# Fitting a helical minibinder to a Haliotis phosphatase-like protein

The target was the phosphatidylglycerophosphatase and protein-tyrosine phosphatase 1-like protein from Haliotis, or possibly one domain of it.

Target sequence: MSMFAKIAFYPTVGYTLFMAQVSSRKYYNRINDTVVLGALPIKWILKELTAKESVTALVSVNENFELESLVPSKEDLRQRGIDQLQLPTVDYVGTPSQDNIRRAVDFITKYREKKETVYVHCKAGRTRSSTVVACYLMETYNYTPEQAVDFIKARRPHVWIREKQWNSIRTFYREIHKDPVSG

Starting 92-residue binder: DDDDDERDEDLLERLEDLIVIFREFLKVIKEFKEENDDGDDEEEEAVSFSTRQMKAFLKGALRYFRRRRRRGFDRDLRKLRRLLRELYRIAR

A model of the two together, with the target as the first chain:
């Protein structure tokens, strides 16, 4: 675990909270009936998410240390009626694995079928989590990668999808559109 | 509609969460200093930069909550002031 990542983590959370207070950037944004996308669900944010957005489940696309001190534990969440899928993903240079994206999309779909809301997040809610949401939208609504990213940007303008994220999104797109027959 | 009682409870929760953030940052910095007699120049620059950011954030938080001060905030405001003093001590 990088000392740089731990040292930079807390100022980044502070910056994200600050910008949500003083600018048009929101800490989180509703994407559709099922998905809310945003930054780290610290205690008061989690309270808002459950009370105002009816969130009953989380997809956490984070390094493990990012969840340890500021987000209730998985057991604490469970006792509050909140399910959690944790998908360890390195910040900045990482993107979720295709296996983890599949797990996330299936998890979100389960809650869509229950007509419940899932909060998909990472540290800042811009890169790792938006990759997952793009893949969910592609499978659920038959969007192309570009359509999925545009849909997200229309609702959370400050998401930031870079080359590695685009590659991951396009790989998922090809996987869900493979011809299954040639077996 | 501005219900001061509801806002007071929400503000206190935010204040307490910020205190946790600042405490956790201090723990990381103290651990770094205890483990590092002769720090890597890159690591020391990262600590210095992050500490400046956290000082600015903490000063902004103090200003914000002082303007919205309520009777139940005094203990937590003292905690924030103590954390700010500690950040200055660690930086110099």
């Amino acid at each position: 675990m990088s000392m740089f990542a731990k040292i930079a983590f807390y100022p980044t959370v502070g910056y994200t909270l600050f910008m949500a207070q003083v600018s048009s950037r929101k800490y989180y944004n509703r994407i559709n009936d099922t998905v809310v996308l945003g930054a780290l669900p610290i205690k008061w944010i989690l309270k808002e998410l459950t009370a105002k957005e009816s969130v009953t489940a989380l997809v956490s696309v984070n390094e493990n240390f990012e969840l340890e001190s500021l987000v209730p534990s998985k057991e604490d969440l469970r006792q509050r009626g909140i399910d959690q899928l944790q998908l360890p993903t390195v910040d900045y240079v990482g993107t979720p694995s295709q296996d983890n994206i599949r797990r996330a999309v299936d998890f979100i779909t389960k809650y869509r079928e229950k007509k419940e809301t899932v909060y998909v997040h990472c540290k800042a809610g811009r890169t790792r989590s938006s990759t997952v949401v793009a893949c969910y939208l592609m499978e659920t609504y038959n969007y192309t990668p570009e359509q999925a990213v545009d849909f997200i940007k229309a609702r959370r303008p400050h998401v930031w999808i870079r080359e590695k994220q685009w590659n991951s999104i396009r790989t998922f797109y090809r996987e869900i559109h493979k011809d299954p027959v040639s077996g | 509609d501005d219900d001061d009682d509801e806002r007071d409870e929400d503000l206190l929760e935010r204040l307490e969460d910020l205190i946790v953030i600042f405490r956790e940052f201090l723990k990381v910095i103290k651990e770094f200093k205890e483990e590092n007699d002769d720090g890597d120049d890159e690591e020391e620059e990262a600590v210095s930069f992050s500490t400046r950011q956290m000082k600015a954030f903490l000063k902004g938080a103090l200003r914000y909550f002082r303007r919205r001060r309520r009777r139940g905030f005094d203990r937590d405001l003292r905690k924030l002031r103590r954390l700010l003093r500690e950040l200055y001590r660690i930086a110099r």

Nothing was tested at the bench: all structures and effects on binding are predictions.

Two binder helices lay against the target's N-terminal helix. On helix 1, binder I21, E24, F25, V28, I29 and F32 covered a largely hydrophobic stretch from target M3 to P11, while E13, R14, D17 and L18 met a second patch around target W44. Helix 2 ran from target F4 to G14. Each mutant was compared with the parent, meaning the best design up to that point.

## Mutant 1

L18->M with F25->M gave a large predicted loss, and the binder could no longer be placed reliably. In the parent, binder L18 had rested on target W44, and F25 on target Y10 and P11. Flexible methionines may have fitted those rings less well, though either change could have been responsible.

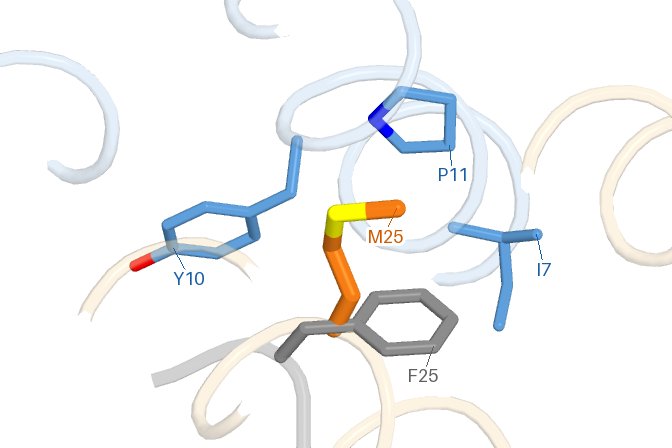
F25->M near target I7, Y10 and P11, with the old side chain gray, the new one orange and target residues blue. Only one of the repeated predictions is pictured each time, with dashes for its possible hydrogen bonds; the text follows the consensus of the predictions, so the two can differ.

## Mutant 2

With V20->D and E24->D, the modelled interaction got much weaker and its geometry became uncertain. Binder V20 had grazed target S69 and L70, and E24 had lain against target Y10 and S69. A new charge beside a leucine, or the shorter reach of aspartate, could have been costly.

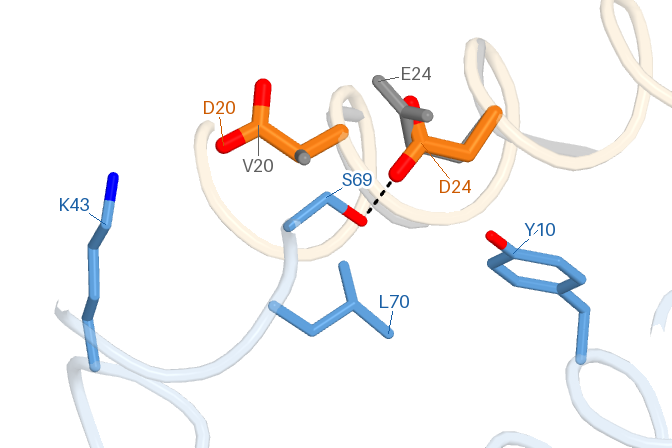
V20->D and E24->D beside target Y10, K43, S69 and L70.

## Mutant 3

The mutant carrying V47->S and Y64->A was expected to be a far weaker binder, with no dependable placement. Binder V47 had covered target I7, while Y64 had only brushed target Q21. Both changes removed nonpolar surface from helix 2, which plausibly loosened its hold.

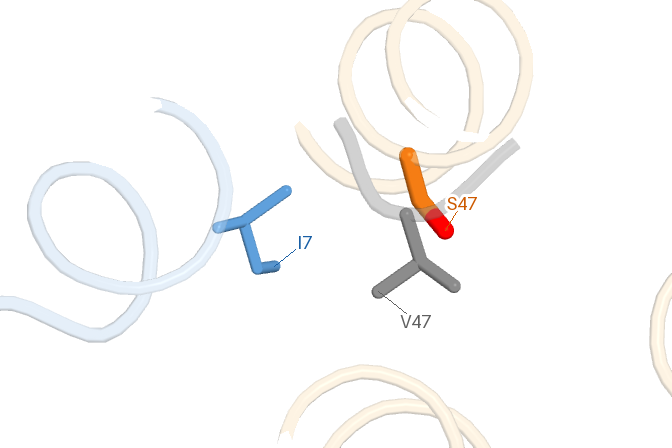
V47->S next to target I7.

## Mutant 4

D17->K, F25->M and F57->Q together brought a large predicted loss and no trustworthy complex. Binder D17 had hydrogen-bonded to the backbone of target W44, and lysine reversed its charge close to target K43. The binder also gave up the aromatic rings that had faced target Y10, P11 and G14, so blame could not be assigned.

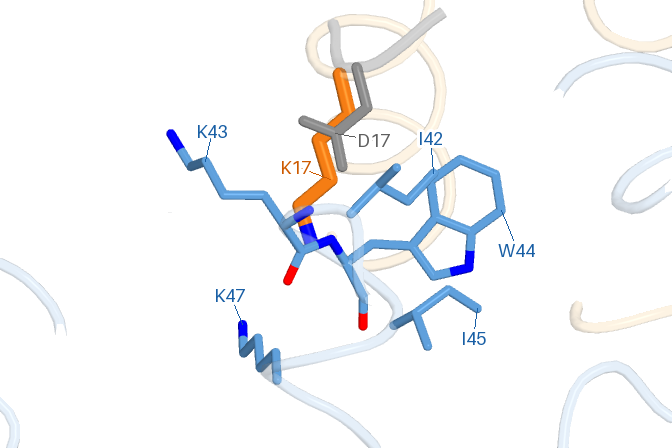
D17->K, laid onto the parent's pose, among target I42, K43, W44, I45 and K47.

## Mutant 5

After R14->L and Y64->N, the modelled interaction was far weaker, and the binder's position was unresolved. Binder R14 had leaned on target W44 and formed a salt bridge with target E48, which leucine could not do. Binder Y64 had now been replaced in two heavy losses, though never alone.

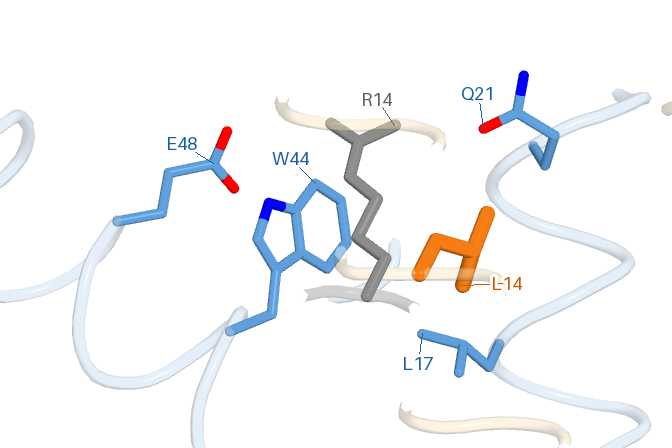
R14->L near target L17, Q21, W44 and E48.

## Mutant 6

F25->Y and F57->L produced a predicted gain, and this mutant became the parent. Binder Y25 kept a ring against target Y10 and P11. Binder L57 still covered target G14 and also reached F18, perhaps because a branched side chain fitted better there. The gain came despite binder L18 leaving target W44 and V28 leaving target I7.

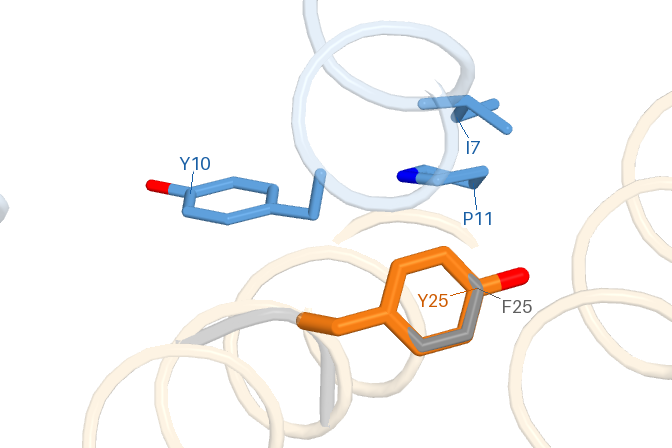
F25->Y against target I7, Y10 and P11.

## Mutant 7

D17->G, E24->D and S50->N left predicted binding about level, so the parent stayed. Binder G17 lost the hydrogen bond to target W44, and D24 kept target Y10 but not S69. Binder N50 traded a hydrogen bond to the backbone of target I7 for contact with I7, A8 and P11, possibly compensating. The tolerance of E24->D here cast suspicion on V20->D in mutant 2, although the parents differed.

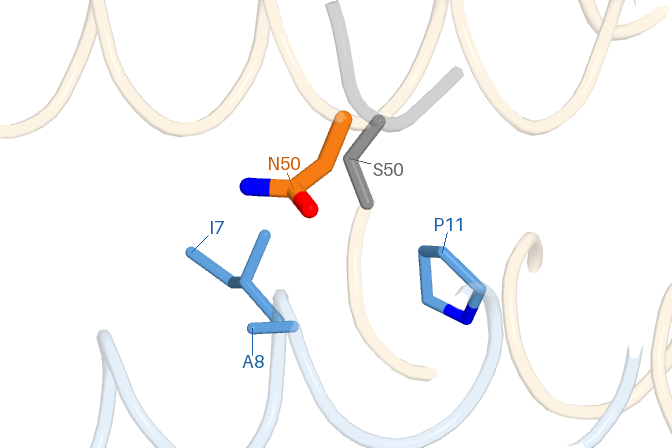
S50->N beside target I7, A8 and P11.

## Mutant 8

Combining M54->I with L57->Y led to a large predicted loss. Binder I54 touched target Y10 and P11 just as methionine had, while Y57 kept target G14 but lost F18. That modest difference did not readily explain so steep a drop.

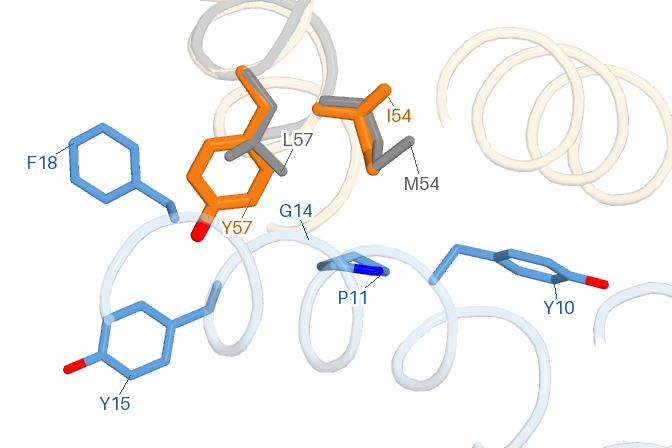
M54->I and L57->Y facing target Y10, P11, G14, Y15 and F18.

## Mutant 9

M54->I with L57->V was expected to give a weaker binder. Binder I54 held only target P11, and V57 moved off target G14 toward Y15 while keeping F18. Since the loss was milder than in mutant 8, valine apparently suited this position better than tyrosine alongside I54. The shared M54->I may have hurt both mutants.

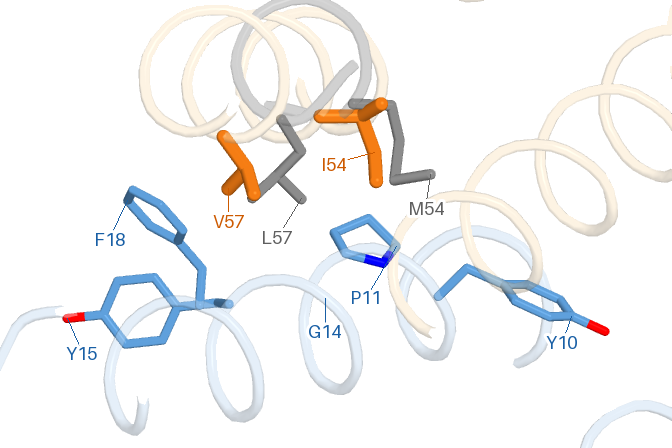
M54->I and L57->V facing target Y10, P11, G14, Y15 and F18.

## Mutant 10

R14->M, D17->Y and Q53->L made the modelled interaction much weaker. Binder M14 spread across target L17, F18, Q21 and W44 but lost the salt bridge to E48. Binder Y17 touched target I42 and W44 without the backbone hydrogen bond, and L53 let go of target P11. The added nonpolar contact seemingly could not repay these losses.

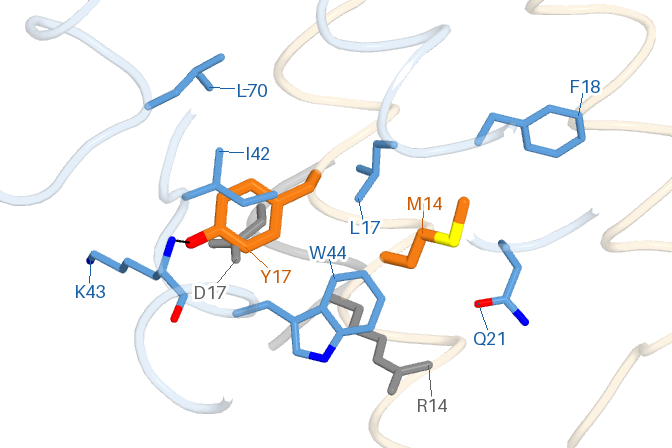
R14->M and D17->Y among target L17, F18, Q21, I42, K43, W44 and L70.

## Mutant 11

Y25->R and L57->A caused a large predicted loss, leaving no reliable binding arrangement. Arginine put a charge where the binder's ring had met target Y10 and P11, and alanine was probably too short to cover target G14 and F18.

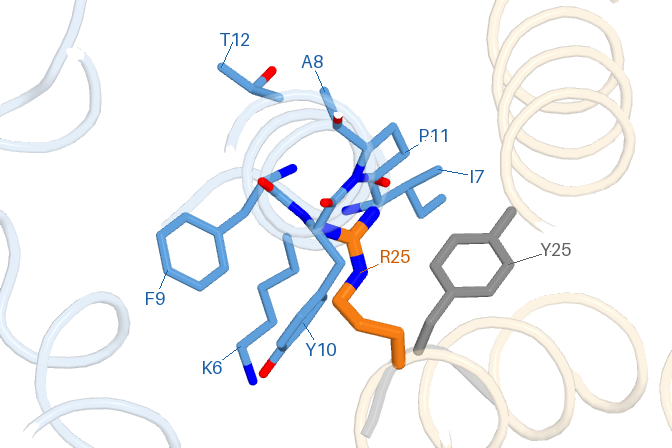
Y25->R, laid onto the parent's pose, along target K6 to T12.

## Mutant 12

Q53->W with L57->F made no appreciable difference to predicted binding, and neither was kept. Binder W53 extended from target P11 to G14 and Y15, whereas F57 lost target F18. The hydrogen bond from binder S50 to target I7 also disappeared, so gains and losses may have cancelled.

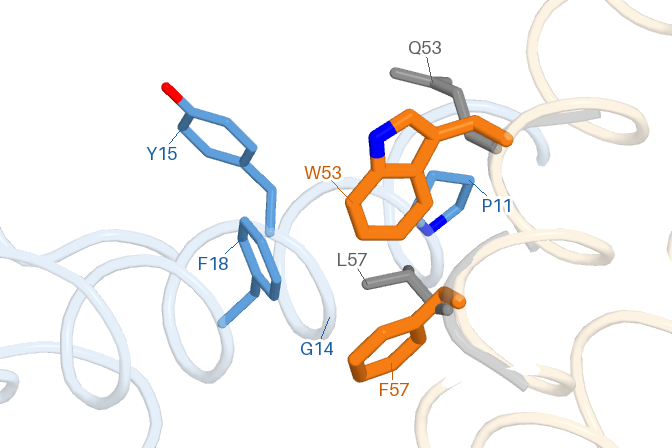
Q53->W and L57->F over target P11, G14, Y15 and F18.

## Mutant 13

With E24->L and A46->F, the modelled interaction got stronger, and both changes were carried forward. Binder L24 kept target Y10 and exchanged S69 for L70, while F46 reached beyond target F4 to I7. Both plausibly buried more hydrophobic surface. Elsewhere, binder E6 and D10 formed salt bridges with target K52, though D10 also approached the like-charged target E48.

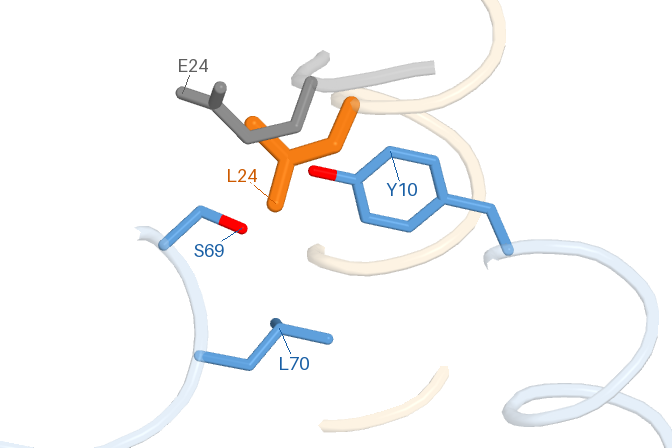
E24->L near target Y10, S69 and L70.

## Mutant 14

D10->Q, E13->G and F32->Y yielded a predicted gain and became part of the parent. Binder Q10 gave up the salt bridge to target K52 but removed the repulsion with E48, which may have helped. Binder G13 only skimmed target W44, where glutamate had rested, and Y32 covered target M3, F4 and I7 as phenylalanine had. Binder R14 gained a hydrogen bond to target Q21. No single change could be credited.

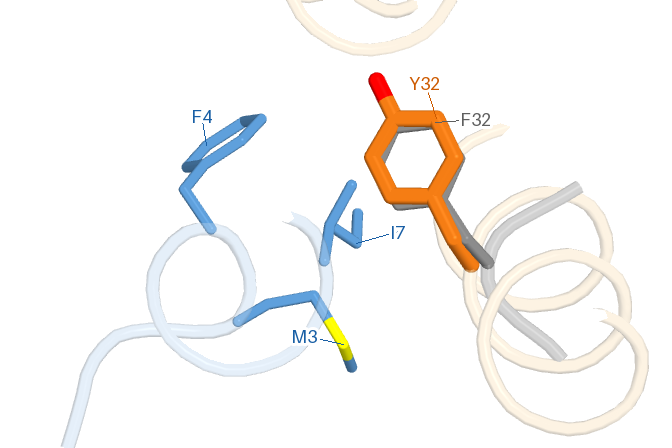
F32->Y against target M3, F4 and I7.

## Mutant 15

D17->W with F46->S was expected to make a much weaker binder, and the parent was retained. Binder W17 touched target I42, K43, W44 and L70 but forfeited aspartate's hydrogen bonds to the backbone of W44 and I45. Binder S46 kept target F4 while losing I7 and A8. Either loss could have mattered.

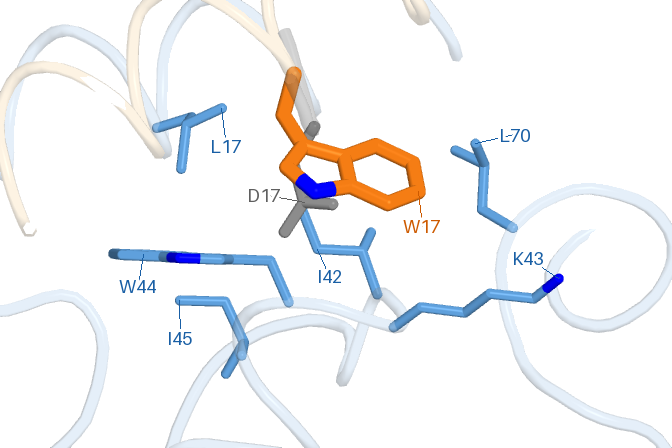
D17->W among target L17, I42, K43, W44, I45 and L70.

## The best design

Mutant 14 was best overall, with a confidently modelled interface and a large predicted gain over the start. It carried D10->Q, E13->G, E24->L, F25->Y, F32->Y, A46->F and F57->L.

Final sequence: DDDDDERDEQLLGRLEDLIVIFRLYLKVIKEYKEENDDGDDEEEEFVSFSTRQMKALLKGALRYFRRRRRRGFDRDLRKLRRLLRELYRIAR

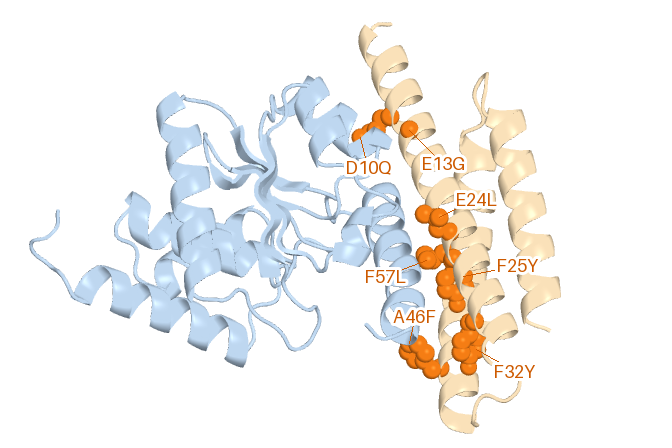
The final complex, with the target pale blue, the binder pale orange and side chains that differ from the start as orange spheres.

## What this target wants

The predictions favored broad hydrophobic cover of the target's N-terminal helix. That meant aromatic binder residues at 25, over target Y10 and P11, and at 32 and 46, around target F4 and I7. Leucine suited binder 24, by target Y10 and L70, and binder 57, by target G14 and F18. Binder L18, I21, V28, M54 and Y64 filled out this surface.

At the second patch, the predictions favored polar partners: binder R14 for target E48 and Q21, and D17 for the backbone of target W44 and I45. Glycine at binder 17 was tolerated in one combination.

Changes to avoid, judging from the predicted losses, were lysine or large rings at binder 17, replacing R14 or Y64, aspartate at 20, nonaromatic residues at 25, serine at 46 or 47, isoleucine at 54, and very small or polar residues at 57. Every mutant combined changes, so each preference remains an inference.